# Side-chain replacements at a nanobody interface with a bacterial halide peroxidase

The nanobody covered a mixed surface of a bacterial halide peroxidase: an acidic loop and the helix following it, a second helix running into a loop with accessible backbone groups, and a patch of histidine, tryptophan and valine. The structures were predicted, and every statement about binding was inferred from them without measurement.

Target sequence: MQELFIEVEENVKLYVRDSGGKEDVLVFIPGFTFTSEVFQHQVNYFSSNYRVIIIDPRSHGKSTTTVHGNDYVTHGMDLHMVLQSLGLTNVHLVGWSFGCLTVWEYVKQFGSDHLKSTTFIDMPPKSLSVNENDWVEGNLDDMAHVYHASLRDEKGQKEFIKSYSENVMIQRNLTNSELDWIIGQSLLTPPHVAASLFASGLFSDYRTEAQQLSTEIPTLFIIAKHWSDVAKPYLKQLASKADIEILGGHMMFWEYPERFNALLKEFLA

Starting nanobody: EVQLVESGGGVVQPGGSLRLSCVASRIIVILTNMAWYRQTPGNQRDWLATIIIGGSTLYADSVKGRFTVSRDNAKNTVYLQMNSLRPEDTALYYCRDDYKDYWGQGTLVTVSS

Structure prediction before any mutation:
């Protein structure tokens, strides 16, 4: 894997890992406060047949931490700048969690002409609703409590990521080493940035883009089991031509890499 | 360690109402699926209701329209509101985190005249 720093704005560089050498391009975008490290199982599996590209988003991991632009509108533009800098015009995009918002925002701003397929790992296209039949993160009151309890300082962010990892992301018990690795990545994103991204993601609505993509290009959703009974009928109505697969928890690509990689490979074939 | 503590059980007449509470520690109830089950002696636990991530609710046919699951984020508590109670609702009631399979100790509900 080659390590690159790509300038997306004056004095703002994104860290990119690039396996190079192949014609088919597969781009992975990590979720809220995570880094390119989370996709190592996918790098190992897909690099033999694909050029695998993984991005640390703005203010994540090894990428430049900025005061401004910590919103998904900017993250969508950043993705465009990375693709343009690398000369990429026919790519498979894979977003995980809030990384899906980056993909939908990219499509909103630039369309799908340069995309061969899209894969969305466990993210509803609209985060807030009061309708119990909607596939969403919750209502505004619920998410305001998470913000106040969790995203005000480094200690709160650490406790949130620990709890979320243990109770939502990973079904098995995490080792202390694995938990330290997860928390260590997340804390590279400052709390005020995490709070800004949380708000930006929660107030977004990409239902139009999700519906449109499902009719324009091959689209896959891979959904955690614990909310699949709501997600599946919702997606069948919103994005009826998209493929839907159910697997594991929120971080199933890491916990069940063989099964996840097989599902993605079959879809990409 | 995760702890789930049920309360609010008791003796009630047929047609009455009862509200069960499940106070959780070391999990955030709005970030997981929380469920209610009940058990009579010698039988397996029957699923009753689930409130899932995002706030959607699901009910078993036997309780739909009579029981309501809800949560209070400030108290990290899940509730089961039980109305129009019947003698066959007599059971030990459990709260469960369905994601990690954590169970409470249960609270007894007796419906008798």
């Amino acid at each position: 894997m080659q390590e690159l720093f790509i300038e997306v704005e004056e004095n703002v560089k994104l860290y990119v890992r690039d396996s190079g050498g192949k014609e088919d391009v597969l781009v992975f975008i990590p979720g809220f406060t995570f880094t390119s490290e989370v996709f190592q199982h996918q790098v190992n599996y897909f690099s033999s047949n694909y050029r695998v590209i993984i991005i640390d988003p703005r203010s994540h991991g090894k990428s430049t931490t900025t005061v401004h632009g910590n919103d998904y509108v900017t993250h969508g533009m950043d993705l465009h700048m990375v693709l343009q800098s690398l000369g990429l015009t026919n790519v498979h995009l894979v977003g995980w969690s809030f990384g899906c918002l980056t993909v939908w925002e990219y499509v909103k701003q630039f369309g799908s002409d340069h995309l061969k397929s899209t894969t969305f790992i466990d993210m509803p296209p609209k985060s807030l609703s009061v309708n119990e039949n909607d596939w969403v993160e919750g209502n505004l009151d619920d998410m305001a409590h998470v913000y106040h309890a969790s995203l005000r300082d480094e200690k709160g962010q650490k406790e949130f990521i620990k709890s979320y990892s243990e109770n939502v992301m990973i079904q098995r018990n995490l080792t202390n080493s694995e938990l330290d690795w997860i928390i260590g990545q997340s804390l590279l994103t400052p709390p005020h940035v995490a709070a800004s991204l949380f708000a930006s993601g929660l107030f977004s609505d990409y239902r139009t883009e999700a519906q449109q993509l499902s009719t324009e290009i091959p689209t896959l959703f891979i959904i955690a089991k614990h909310w699949s009974d709501v997600a599946k009928p919702y997606l069948k109505q919103l994005a009826s031509k998209a493929d839907i697969e159910i697997l594991g928890g929120h971080m199933m690509f890491w916990e069940y890499p063989e099964r996840f990689n097989a599902l993605l490979k079959e879809f990409l074939a | 360690e995760v702890q789930l503590v049920e309360s609010g059980g008791g003796v009630v007449q047929p047609g009455g109402s009862l509200r069960l509470s499940c106070v959780a520690s070391r999990i955030i109830v709005i970030l997981t699926n929380m469920a209610w089950y009940r058990q009579t002696p010698g039988n397996q636990r029957d699923w009753l209701a689930t409130i899932i991530i995002g706030g959607s609710t699901l009910y078993a046919d036997s309780v739909k329209g009579r029981f309501t699951v809800s949560r209070d984020n400030a108290k990290n508590t899940v509730y089961l509101q039980m109305n129009s109670l019947r003698p066959e609702d007599t059971a030990l009631y459990y709260c469960r985190d369905d994601y990690k399979d954590y169970w409470g100790q249960g609270t007894l509900v007796t419906v008798s005249s």

Numbering is sequential along each chain and follows no antibody scheme; all residues numbered above 113 belong to the target. Each step modified the best design so far, called the reference, and was compared with it.

## 1. N33E

N33E, in CDR1, was computed to be unfavorable. The asparagine had rested against target H226 and hydrogen-bonded to its backbone, whereas the glutamate variant could not be placed reliably. A longer, charged side chain may fit poorly here, but no dependable contacts were available to show why.

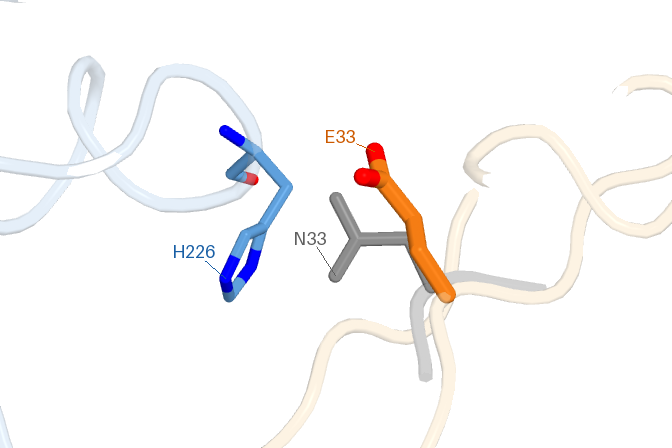
N33E beside target H226, with the old side chain in gray, the new one in orange and the target residue in blue. These views use one predicted model apiece and draw its polar contacts as dashes; only those that persist from model to model count as bonds in the text.

## 2. G55I

G55I, in CDR2, gave a predicted gain and became part of the reference. Glycine had only grazed target E132, while isoleucine lay against S129, V130, N131, E132, V136, G138 and N139. The branched hydrocarbon probably filled vacant space along the acidic loop, whose valines and backbone offer packing surface despite the nearby charges.

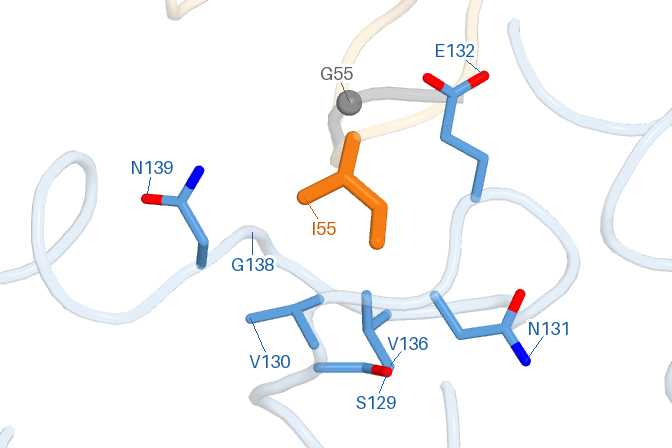
G55I with target S129, V130, N131, E132, V136, G138 and N139.

## 3. I28P+Y99F

With I28P+Y99F, the nanobody was predicted to bind more tightly, and both replacements were kept. In CDR1, proline gave up most of the isoleucine's contact with target S163. In CDR3, phenylalanine lost the tyrosine's hydrogen bond to the V168 backbone, but retained its packing partners and added M169 and G249. Binder K100 also settled against Q171.

Removing the hydroxyl may have let the ring seat better among nonpolar side chains, and proline may have stiffened CDR1. Their contributions could not be separated.

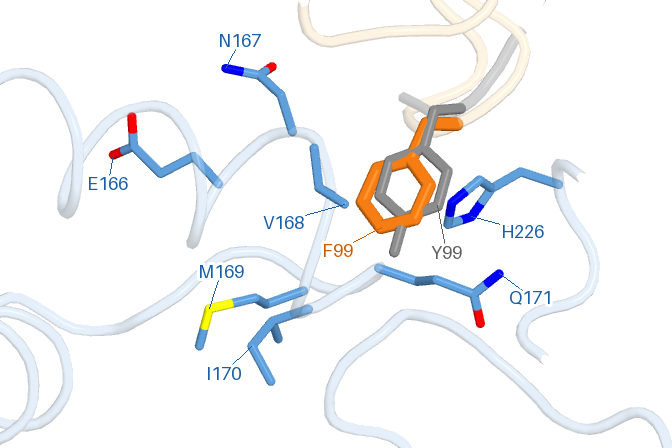
Y99F with target residues E166 to Q171 and H226.

## 4. I53L+S56D

The CDR2 pair I53L+S56D produced a large predicted loss. Binder I53 had packed against target V168, H226 and W227, while S56 had contacted V230 and hydrogen-bonded to the E132 backbone. Both new residues made only marginal contacts, and binder I55 drew away from S129, N131 and E132.

Aspartate may have been repelled by E132 and D134, and leucine's different branching may have spoiled the fit. Either could account for the result.

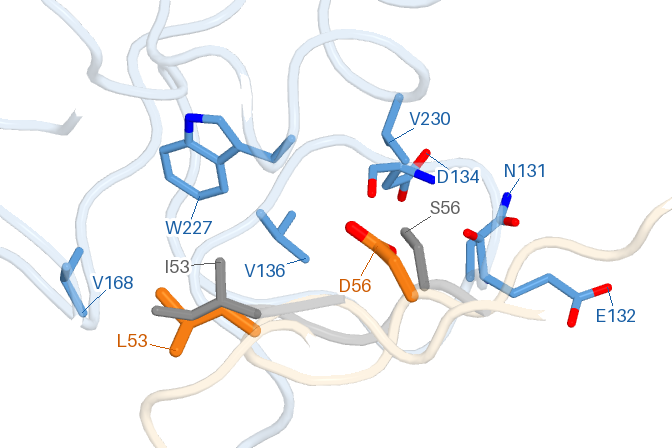
I53L+S56D with target N131, E132, D134, V136, V168, W227 and V230.

## 5. N33S

N33S left predicted binding essentially unchanged, and the reference kept its asparagine. Serine preserved the hydrogen bond to the backbone of target H226 but no longer packed against that residue. A small polar side chain thus appeared sufficient at this CDR1 position.

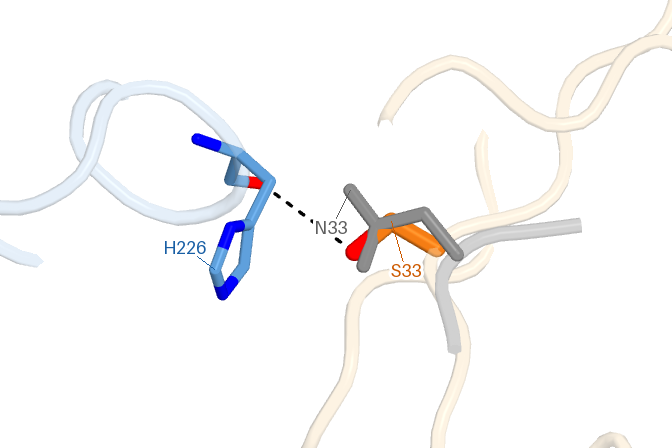
N33S beside target H226.

## 6. T57N

T57N, in CDR2, was expected to reduce affinity sharply. Threonine had hydrogen-bonded to target E132, whereas asparagine found no stable partner. Elsewhere, binder N33 lost its bond to the H226 backbone, I53 left W227 and I55 left S129. New contacts of I30 with H145, and of I53 with D142 and M143, did not compensate.

Although asparagine can also donate hydrogen bonds, the geometry of the threonine hydroxyl seemed important for holding CDR2 in position.

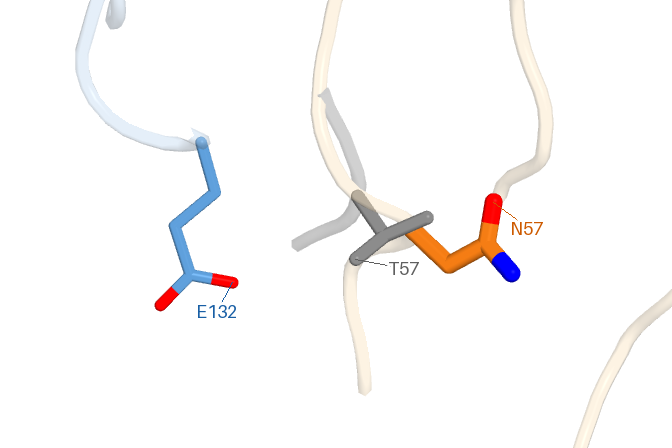
T57N beside target E132.

## 7. I30E

The CDR1 variant I30E was expected to be a weaker binder and was set aside. Isoleucine had lain against D142 and V146 on a target helix, but glutamate merely brushed H145. The replacement probably sacrificed nonpolar packing while bringing a negative charge near D142.

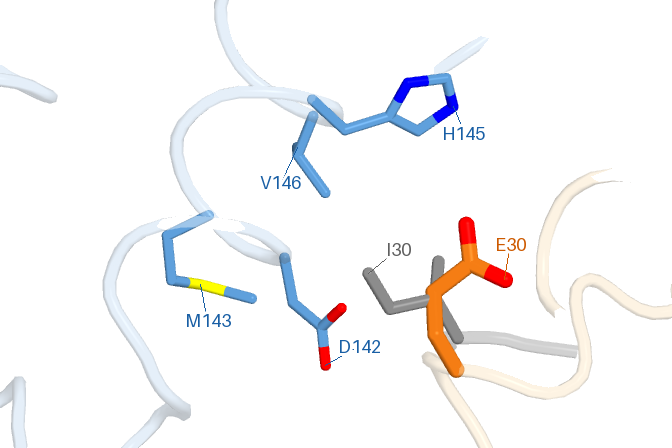
I30E with target D142, M143, H145 and V146.

## 8. N33S+I53K

N33S+I53K was computed to be favorable and became the new reference. Binder S33 hydrogen-bonded to both the backbone and the side chain of target H226. K53 kept the isoleucine's contacts with V168, H226 and W227 and added a salt bridge to E137. The backbone of binder F99 also gained a hydrogen bond to Q171.

Because N33S alone had been neutral on the same reference, lysine was the likelier source of the gain, alone or together with serine. Its methylene chain could stand in for isoleucine while its charged tip reached the acidic loop.

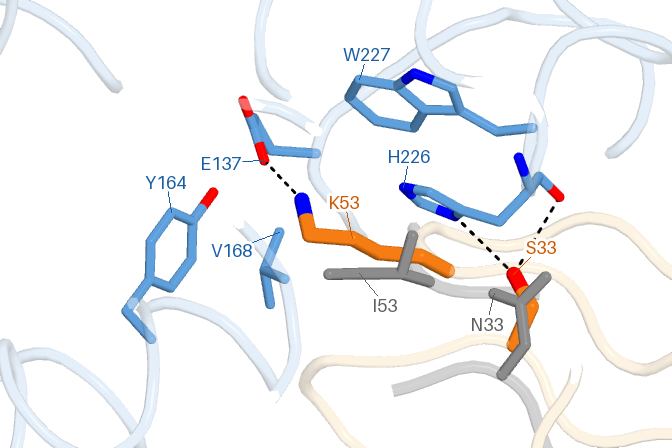
N33S+I53K with target E137, Y164, V168, H226 and W227.

## 9. L31N+F99Y

L31N+F99Y was predicted to bind far more weakly. In the reference, L31 of CDR1 contacted target Y164, and F99 of CDR3 lay along N167 to Q171 and G249. The variant yielded no trustworthy binding geometry, so its contacts could not explain the loss.

Both replacements added polarity at packing positions. Tyrosine had been compatible with a defined interface in earlier designs, which cast some suspicion on L31N without isolating it.

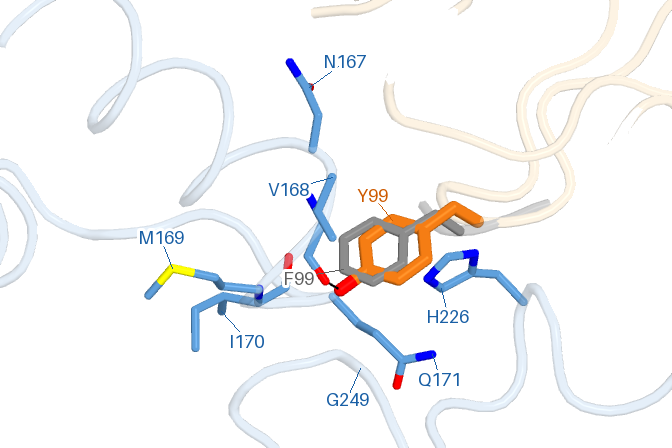
F99Y with target residues N167 to Q171, H226 and G249.

## 10. K100D

A predicted loss followed K100D, a charge reversal in CDR3. Lysine had packed against target E166 and hydrogen-bonded to the backbones of E166, Q171 and R172. Aspartate made only glancing contact with this segment. Being short and unable to donate side-chain hydrogen bonds, it was presumably a poor partner for backbone carbonyls, and E166 may also have repelled it.

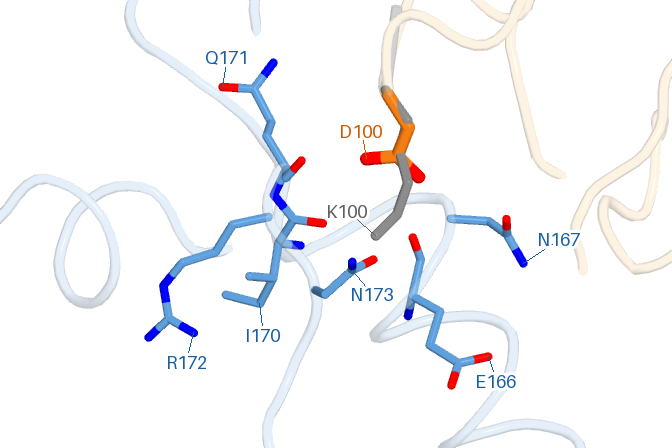
K100D with target E166, N167, I170, Q171, R172 and N173.

## 11. I30R+F99I

I30R+F99I was computed to be strongly unfavorable. In CDR1, arginine stayed against target D142 and hydrogen-bonded to H145, but lost V146. In CDR3, isoleucine packed only against V168 and H226, giving up most of the ring's broad contact and the backbone bond to Q171. Binder S33 lost its bond to the H226 backbone, although S33, S56 and L58 gained other contacts.

Isoleucine was plausibly too compact to substitute for an aromatic ring, but arginine may have shared responsibility.

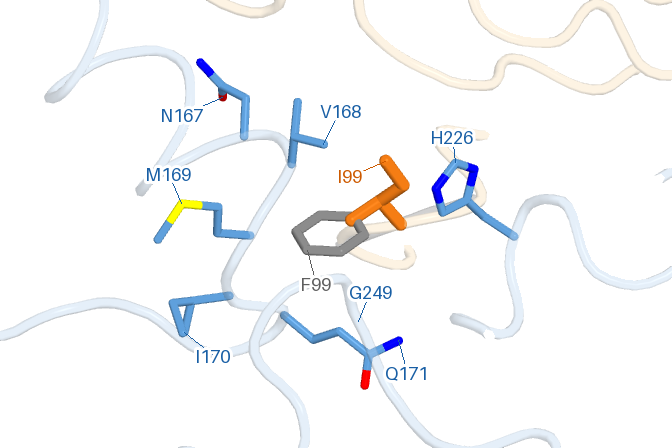
F99I with target residues N167 to Q171, H226 and G249.

## 12. S33T

S33T made no appreciable difference to predicted affinity, so serine stayed in the reference. Threonine kept the hydrogen bond to the side chain of target H226 but not to its backbone. Packing of binder K53 against W227, and of K100 against E166, also lapsed. These particular contacts seemed dispensable, and position 33 again accepted a small, neutral, polar residue.

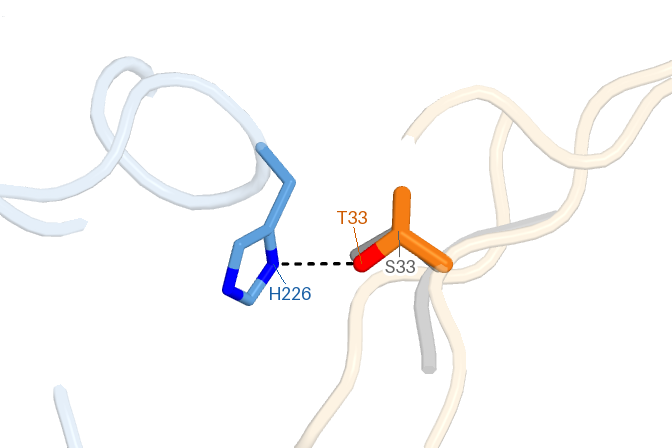
S33T beside target H226.

## 13. L31P

L31P, in CDR1, was expected to make a much weaker binder. Leucine's packing against target Y164 disappeared, and proline only skimmed D142. Neighboring I30 lost D142 and V146, while I55 in CDR2 lost V136. Proline restricts the backbone and lacks an amide hydrogen, so it may have distorted CDR1 as well as removing a hydrophobic contact.

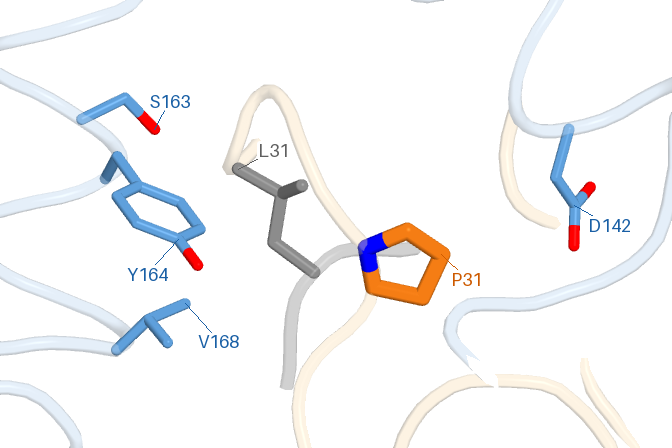
L31P with target D142, S163, Y164 and V168.

## 14. S56D+T57N

For S56D+T57N, in CDR2, the predicted loss was large. Aspartate contacted target E132 and bonded to the N133 backbone, in place of serine's contact with V230 and bond to the E132 backbone. Asparagine again failed to replace the threonine's bond to E132. Binder S33 and K53 each lost an interaction with H226, and I55 left S129.

T57N alone had been very costly on an earlier reference, so this result did not establish that S56D was itself harmful.

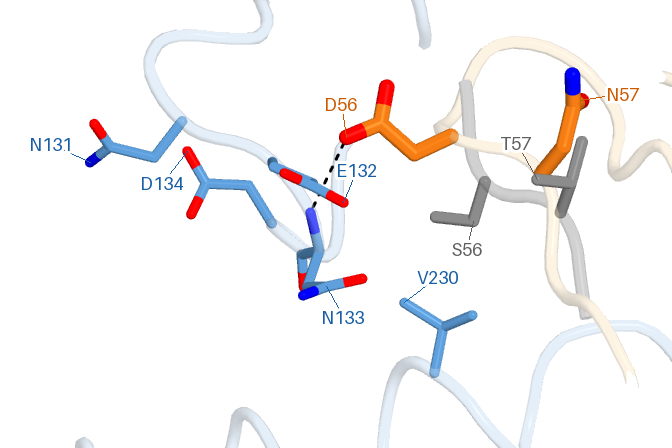
S56D+T57N with target N131, E132, N133, D134 and V230.

## 15. I55Q+L58Y

I55Q+L58Y, also in CDR2, was expected to reduce affinity greatly and was not adopted. Glutamine hydrogen-bonded to the backbones of target S129 and N131, but its packing shrank to V130 and E132. Tyrosine scarcely reached D229, against which leucine had rested. Binder I52 lost V230, and F99 lost its backbone bond to Q171.

The new hydrogen bonds may have been a poor exchange for buried nonpolar surface, although the bulkier tyrosine could equally have disturbed the fit.

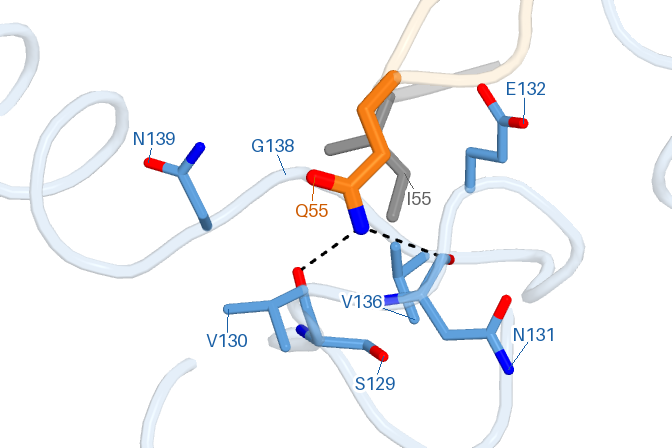
I55Q with target S129, V130, N131, E132, V136, G138 and N139.

## The resulting design and the preferences of the target

The best design was the reference established in step 8, carrying I28P+N33S+I53K+G55I+Y99F. It was predicted to bind far more tightly than the starting nanobody, and its interface was modelled with confidence.

Final nanobody: EVQLVESGGGVVQPGGSLRLSCVASRIPVILTSMAWYRQTPGNQRDWLATIIKGISTLYADSVKGRFTVSRDNAKNTVYLQMNSLRPEDTALYYCRDDFKDYWGQGTLVTVSS

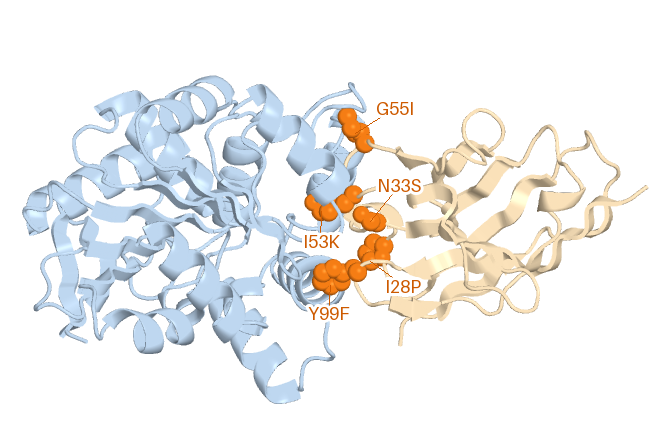
The final complex, with the target in pale blue, the nanobody in pale orange and the side chains that differ from the start as orange spheres.

Along the target's acidic loop, the predictions favored a CDR2 that combined packing with well-placed polar groups: isoleucine at 55 to cover the loop, lysine at 53 to pair with E137, and threonine at 57 to bond to E132. Binder I52, S56 and L58 added contacts around W227, D229 and V230.

In CDR1, they favored aliphatic residues at 30 and 31, facing target V146 and Y164, and a small, neutral, polar residue at 33 beside H226. Framework residues R71 and N73 engaged D142 but were never varied. In CDR3, the preferred combination was phenylalanine at 99, spread along N167 to Q171, and lysine at 100, donating hydrogen bonds to the target backbone.

The predictions argued against acidic residues at binder positions 30, 33 and 100, proline at 31 and asparagine at 57. I30R, L31N, I53L, I55Q, S56D, L58Y, F99I and F99Y appeared only in unfavorable pairs, so the case against each was less certain.